# Designing a nanobody against a GIY-YIG nuclease family protein

The target is a GIY-YIG nuclease family protein from Ramlibacter sp. WS9.

Target sequence: MASVTPYWLYLLECEGGVYYAGIALDVEQRFFQHVFGLGAKFTRSRPPLRVLAAREYLSKGDALRAELRLKALPRSSKLGFFEVEAKTRLA

Starting nanobody, numbered sequentially along the chain: QVQLQESGGGLVQAGGSLRLSCKASGITISTYQITWYRQAPGKERELVALITRRGRTNTVDSVKGRFTISRDNVQNTVYLEMNNLKPEDTAVYYCNAMNIYSRDDYWGQGTQVTVSS

This is the structural model for those sequences.
Amino acid sequence: MASVTPYWLYLLECEGGVYYAGIALDVEQRFFQHVFGLGAKFTRSRPPLRVLAAREYLSKGDALRAELRLKALPRSSKLGFFEVEAKTRLA
Amino acid sequence: QVQLQESGGGLVQAGGSLRLSCKASGITISTYQITWYRQAPGKERELVALITRRGRTNTVDSVKGRFTISRDNVQNTVYLEMNNLKPEDTAVYYCNAMNIYSRDDYWGQGTQVTVSS
């Protein structure tokens, strides 16, 4: 069994100003996949423009639970969801 | 001060070539994902080409085979080589440097590319 690896929750801006949320092990790689048509069905029809935010979680389950919370928020609140105290960041 | 400066735009005939440059100061360009966007009058900004921090590249279907993105870490510059230009490629081209983990998001002021028929 592979070692435990954190998962990331991320938010994309797509064509038409529409947001898309997902989880991934590697957000940069996942964004690359979305942009070039290898991602989710939604983003194939509404190509993403950029990654707006990402947040690390200790497990896939934690990231999935956070994704549910994020999807329930109004659009105007979604970016605020990603605000995090910097105490665990290395300078 | 962080600055991205685009250059290399201009007027070119259809079928011609241009090389755009995005020179960075105040940051090390290889620690950012670099994206070229373009925006034509009255249209939404669209993504054209992307290079990841690790150097992986791709271009969107509409410019595939004609545009190539590359990076020169010594010159701290990302390039967009544009060949076989078409009138549809006319736009202001912007470079963007992004690192989502550090929340950095820098933009250049753009360079105009005009392709005449």

All structures and binding effects described here are predicted by computation, and none has been measured.

## CDR3 and its neighboring loops

Step 1, R103H, leaves predicted binding about the same as in the starting design. In the binder's CDR3, R103 donates a hydrogen bond to the backbone of target F82, whereas the shorter histidine finds no lasting partner. That bond therefore seems dispensable. The starting design remains the parent, the best design so far and the one on which the next mutation is made.

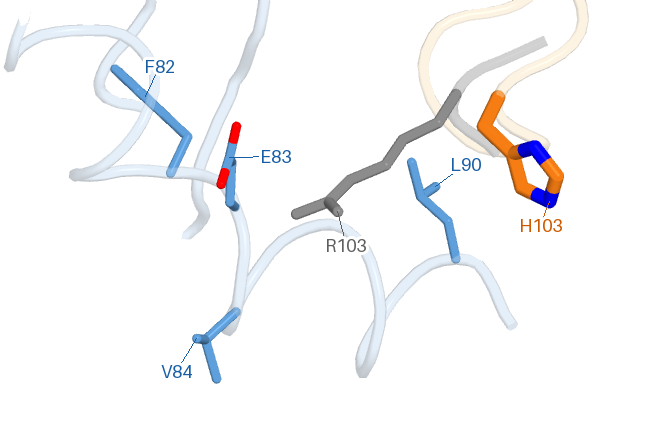
R103H, with the old side chain in gray, the new one in orange, and target F82, E83, V84 and L90 in blue. Only one of the repeated predictions is pictured each time, with dashes for its possible hydrogen bonds; the text follows the consensus of the predictions, so the two can differ.

In step 2, D105N gives a poorer predicted binder and is dropped. The parent's D105 forms a salt bridge with target R50. Asparagine has nearly the same shape but no charge, and the variant cannot be placed on the target with confidence. Loss of the charge pair is a plausible cause.

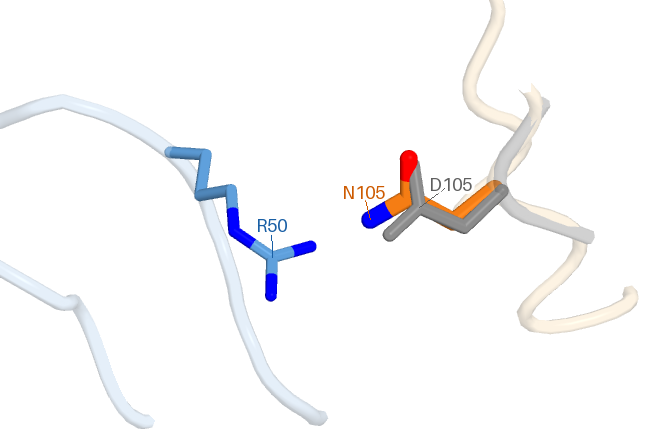
D105N beside target R50, with the variant laid onto the parent's pose.

Step 3, Q33Y+R53Y+R56W+S102W, scores far below the parent. Before mutation, binder Q33 rests on target F31, binder R56 lies against target F32, and binder S102 grazes target R89. Binder R53 holds target E28 through packing, a salt bridge and a backbone hydrogen bond. With bulky aromatics in all three CDRs, no reliable arrangement emerges. Crowding or the lost charge could be responsible, but no single mutation can be blamed.

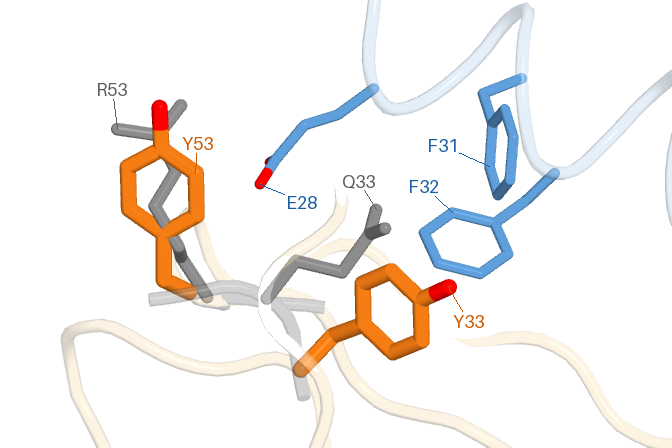
Q33Y and R53Y with target E28, F31 and F32.

Step 4, R103T, is predicted to destabilize the complex. Threonine gives up the bond to target F82 and only brushes target R50, and the whole binder shifts. Framework Y37 loses its packing and hydrogen bond with target L49, while framework L47 gains contact with target F36. Binder Q33 leaves target F31 for F32 and a hydrogen bond to E28. Since histidine loses the F82 bond without penalty, the rearrangement is the likelier explanation.

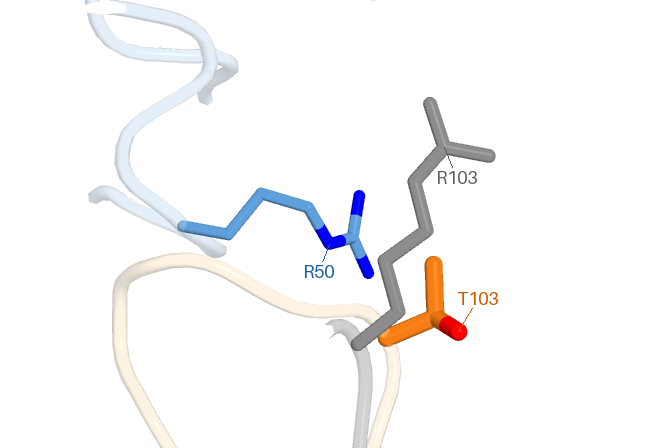
R103T near target R50, with the old binder laid onto the new pose.

## Position 52 on the target helix, and the CDR3 contacts

With T52S, step 5 scores level with the parent and is not kept. Binder T52, in CDR2, sits against E28 and F32, one turn apart on a target helix. Serine lacks threonine's methyl group and makes no consistent contact, which suggests that threonine's packing contributes little.

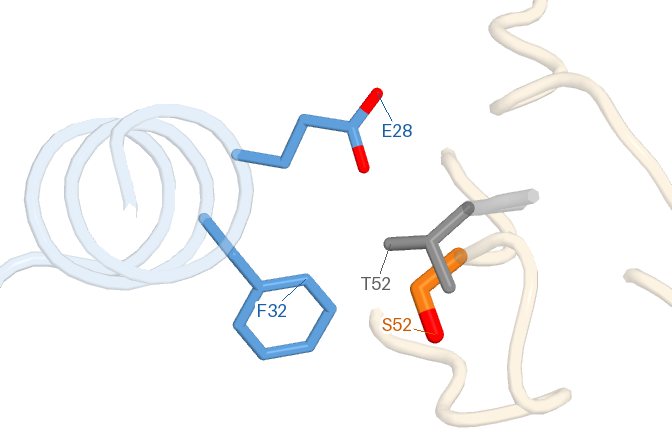
T52S with target E28 and F32.

D105Y, in step 6, scores below the parent. A large neutral ring replaces the carboxylate that pairs with target R50, and the binder's placement becomes uncertain. Asparagine and tyrosine differ greatly in size, so their shared lack of charge is the simplest explanation in this parent.

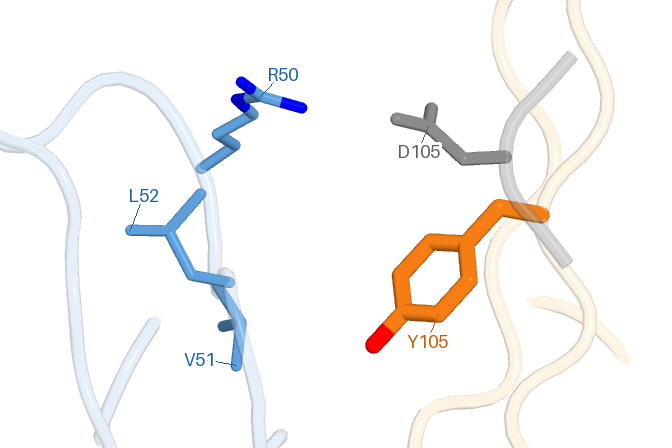
D105Y with target R50, V51 and L52.

Step 7, T52K, yields a far poorer predicted binder. Lysine might seem a natural partner for target E28, but threonine's contacts with E28 and F32 give way to a model with no dependable binding position. Perhaps a long, charged side chain fits badly beside the target's aromatic ring and the binder's own R53, R54 and R56. A nearby opposite charge does not guarantee a salt bridge.

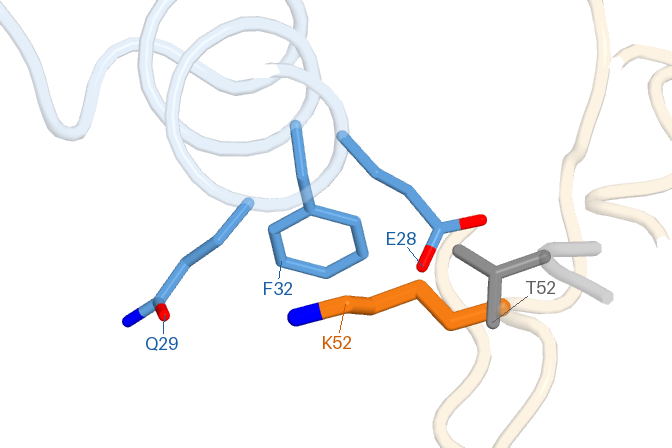
T52K with target E28, Q29 and F32.

In step 8, T52G+I100W+Y101N+S102A is predicted to destabilize the complex. The parent's I100 fits against target V27 and V51. Its Y101 leans on target W8, hydrogen-bonds to the backbone of target V27, and bonds through its own backbone to target R89. The mutations enlarge the first residue, remove the ring of the second, trim the marginal S102 and delete the side chain facing target E28 and F32. The resulting model is too uncertain to show which contacts survive.

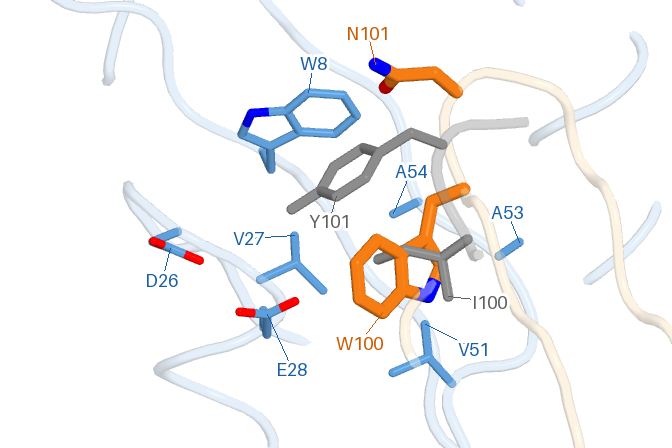
I100W and Y101N among target residues including W8, V27, V51 and A53.

Step 9, T52I, gives a better predicted binder and becomes the parent. Isoleucine touches the same target residues as threonine, E28 and F32. It keeps the branched shape but replaces the hydroxyl with a larger nonpolar group, which probably covers the F32 ring and the carbon stem of E28 more effectively. This reading fits the other single mutations: serine and threonine offer little nonpolar surface, and lysine brings extra length and a charge.

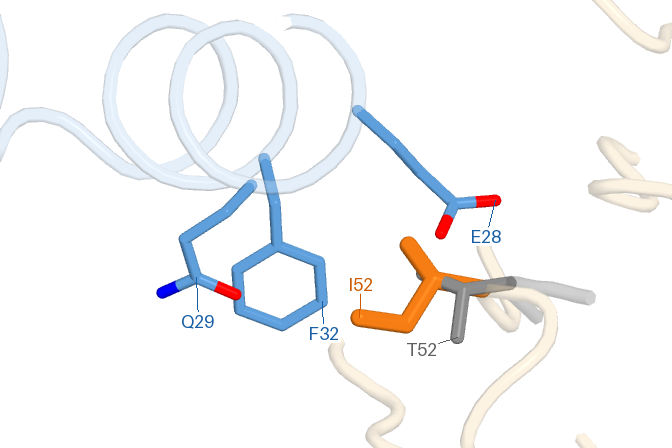
T52I with target E28, Q29 and F32.

## CDR2 around target F32

L50M, in step 10, scores below the new parent. Binder L50 lies against target F31, F32 and F36, and methionine keeps these partners while also reaching V35. The contacts alone do not explain the decline. Methionine's more flexible chain may cost more to hold in place, so touching more residues need not mean a better fit.

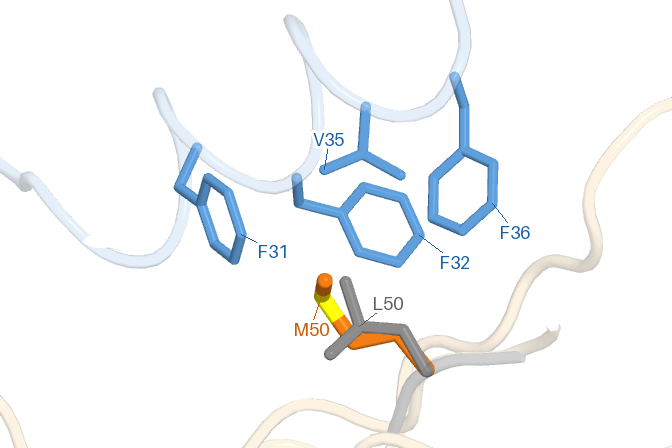
L50M with target F31, F32, V35 and F36.

Step 11, I52T+R53K+R56I+T57L, is predicted to destabilize the complex greatly. It undoes step 9, replaces the arginines that meet target E28 and F32, and enlarges binder T57, which only skims F32. Lysine preserves the charge at position 53 but lacks arginine's flat, hydrogen-bonding guanidinium group. The variant has no trustworthy placement, and the effects of its mutations cannot be separated.

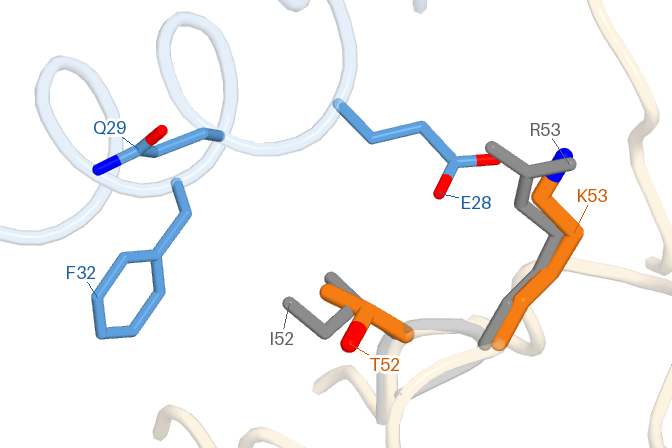
I52T and R53K with target E28, Q29 and F32.

In step 12, T57A scores above the parent and is carried forward with I52. Threonine and alanine both make only glancing contact with target F32, so the contacts offer no explanation. An indirect effect on the shape of CDR2 is possible.

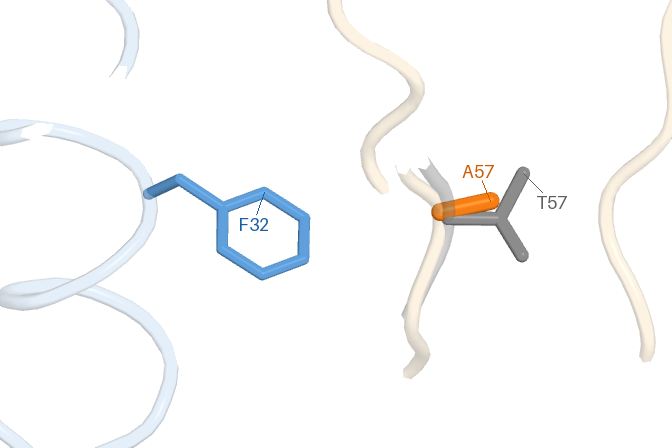
T57A beside target F32.

## The loops across the helix and strands

Step 13, Q33M+M98N+I100V+S102R, is predicted to stabilize the complex, and all four mutations enter the parent. In CDR1, M33 keeps glutamine's contact with target F31 and adds packing against E28. In CDR3, the outgoing I100 packs only against target V51 in this background, while V100 nestles among target V27, V51, A53 and A54. The smaller side chain may let the loop settle closer to this nonpolar patch.

Binder position 98 stays marginal, brushing target E28 and V51 instead of R50 and V51, and position 102 has no stable contact before or after. M33 and V100 are thus the likeliest contributors, although neither is tested alone. The salt bridge from binder D105 to target R50 disappears, so it is evidently not required in every background.

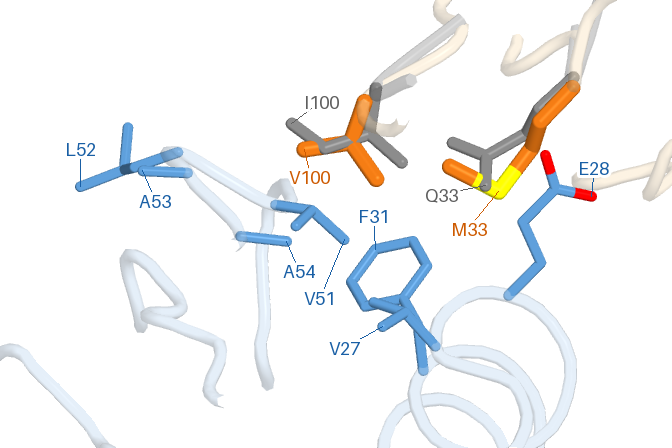
I100V and Q33M among target residues including V27, E28, F31, V51, A53 and A54.

Step 14, R53G+N58L+Y101R+R103Y, produces a much poorer predicted binder. G53 retains only a faint contact with target E28, without the salt bridge or hydrogen bond. R101 still meets target W8 but loses tyrosine's packing and hydrogen bond with V27. Elsewhere, binder L50, I52 and V100 part from target F36, E28 and V51, respectively.

New contacts also form. Binder L58 adds target V35 to F32 and F36, and binder V100 reaches target W8. Binder Y103 trades the bond to target F82 for packing on W8 and a hydrogen bond to R55. These gains apparently cannot offset the losses, though the cost of each mutation is unknown.

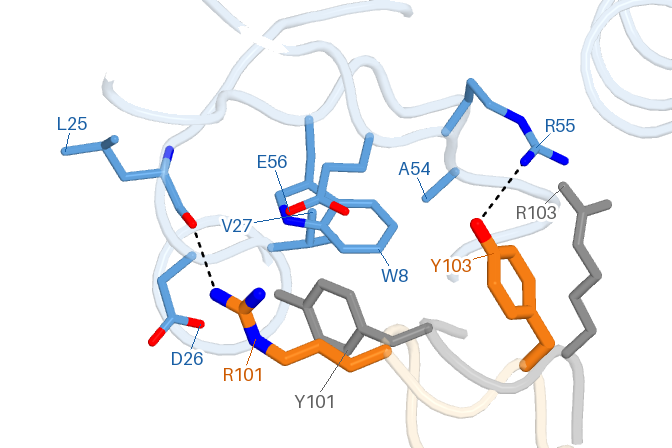
R103Y and Y101R among target residues including W8, V27 and R55.

I52T+R54A+R56S+N58F, in step 15, scores far below the parent. Binder T52 still touches target E28 and F32, but A54 loses the salt bridge that R54 makes to target D26 and merely grazes E28. Binder S56 keeps target F32 and loses Q29, while binder F58 adds target V35. Binder L47 and L50 separate from target F31 and F36, respectively.

Meanwhile, binder Y101 gains hydrogen bonds to target D26 and the E28 backbone, and binder D105 pairs with target R50 again. Losing isoleucine and the arginines near the acidic start of the helix may outweigh these additions, and the bulk of F58 may also play a part.

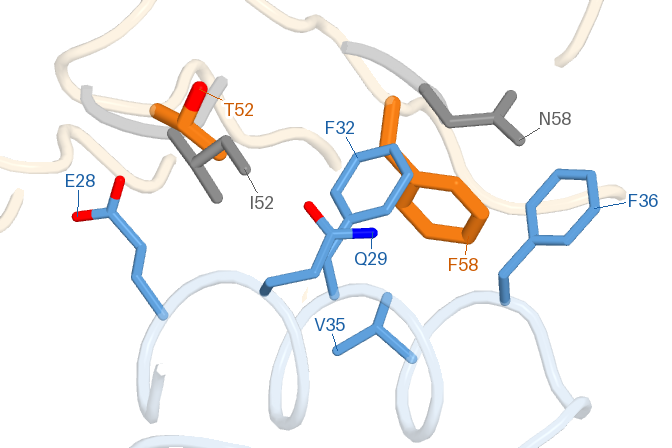
N58F and I52T with target E28, Q29, F32, V35 and F36.

Step 16, N58D, makes no appreciable difference to predicted binding, and the parent stays. Aspartate lies against target F32 and F36 just as asparagine does. Shape may matter more than charge at this binder position.

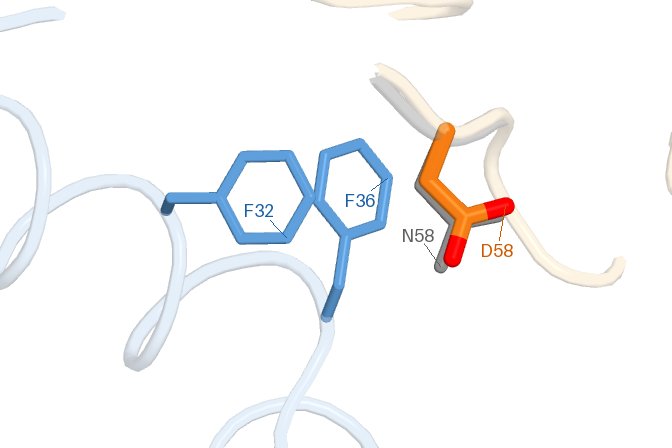
N58D with target F32 and F36.

In step 17, M33Q+I52T+A57T+V100I is a far poorer predicted binder. These reversions leave only N98 and R102 changed from the start. Binder Q33 keeps target F31 but loses E28, and binder I100 keeps target V51 and A53 but loses V27 and A54. Positions 52 and 57 retain their partners. The result supports M33, I52, A57 and V100 as a group, and shows that N98 and R102 cannot sustain the predicted gain by themselves.

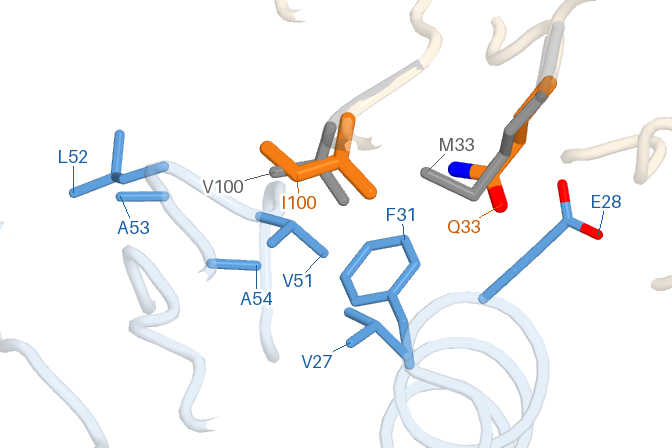
V100I and M33Q among target residues including V27, E28, F31, V51, A53 and A54.

## The whole interface

The best design is the one from step 13, carrying Q33M+T52I+T57A+M98N+I100V+S102R. It is a far better predicted binder than the starting nanobody, and its interface is modelled with confidence.

Final sequence: QVQLQESGGGLVQAGGSLRLSCKASGITISTYMITWYRQAPGKERELVALIIRRGRANTVDSVKGRFTISRDNVQNTVYLEMNNLKPEDTAVYYCNANNVYRRDDYWGQGTQVTVSS

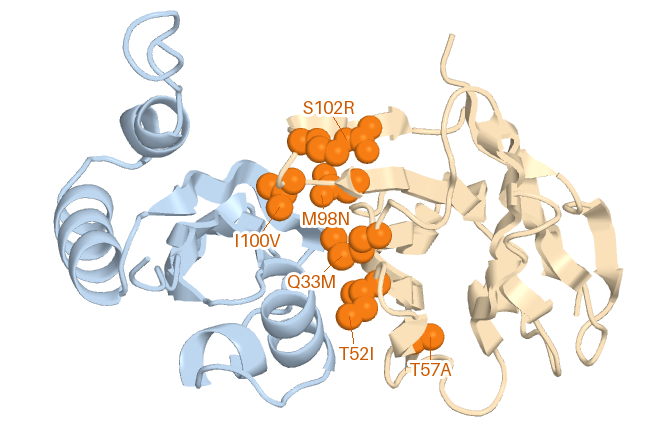
The final complex, with the target in pale blue, the binder in pale orange and the side chains that differ from the start as orange spheres.

Against the target helix bearing E28, F31, F32, V35 and F36, the predictions favor medium-sized nonpolar side chains. Single mutations support isoleucine at binder position 52 and leucine over methionine at 50, while M33 is supported only in combination. Framework L47 extends this surface, and framework Y37 holds target L49. Nearby, the predictions prefer alanine to threonine at 57 and accept either asparagine or aspartate at 58.

Around that core, the favored design keeps R53 paired with target E28, R54 paired with target D26, and R56 along target Q29 and F32. Its CDR3 sets a compact V100 against target V27, V51, A53 and A54, and an aromatic Y101 against target W8 and V27. The evidence for these five positions comes from combined mutations.

The predictions argue against lysine at 52, threonine at 103, loading the loops with several bulky aromatics at once, and combinations that remove the CDR2 arginines or Y101. They also disfavor neutralizing D105, at least while it pairs with target R50. Overall, they favor a close nonpolar fit bordered by matched charges, and added contacts alone do not ensure a better predicted binder.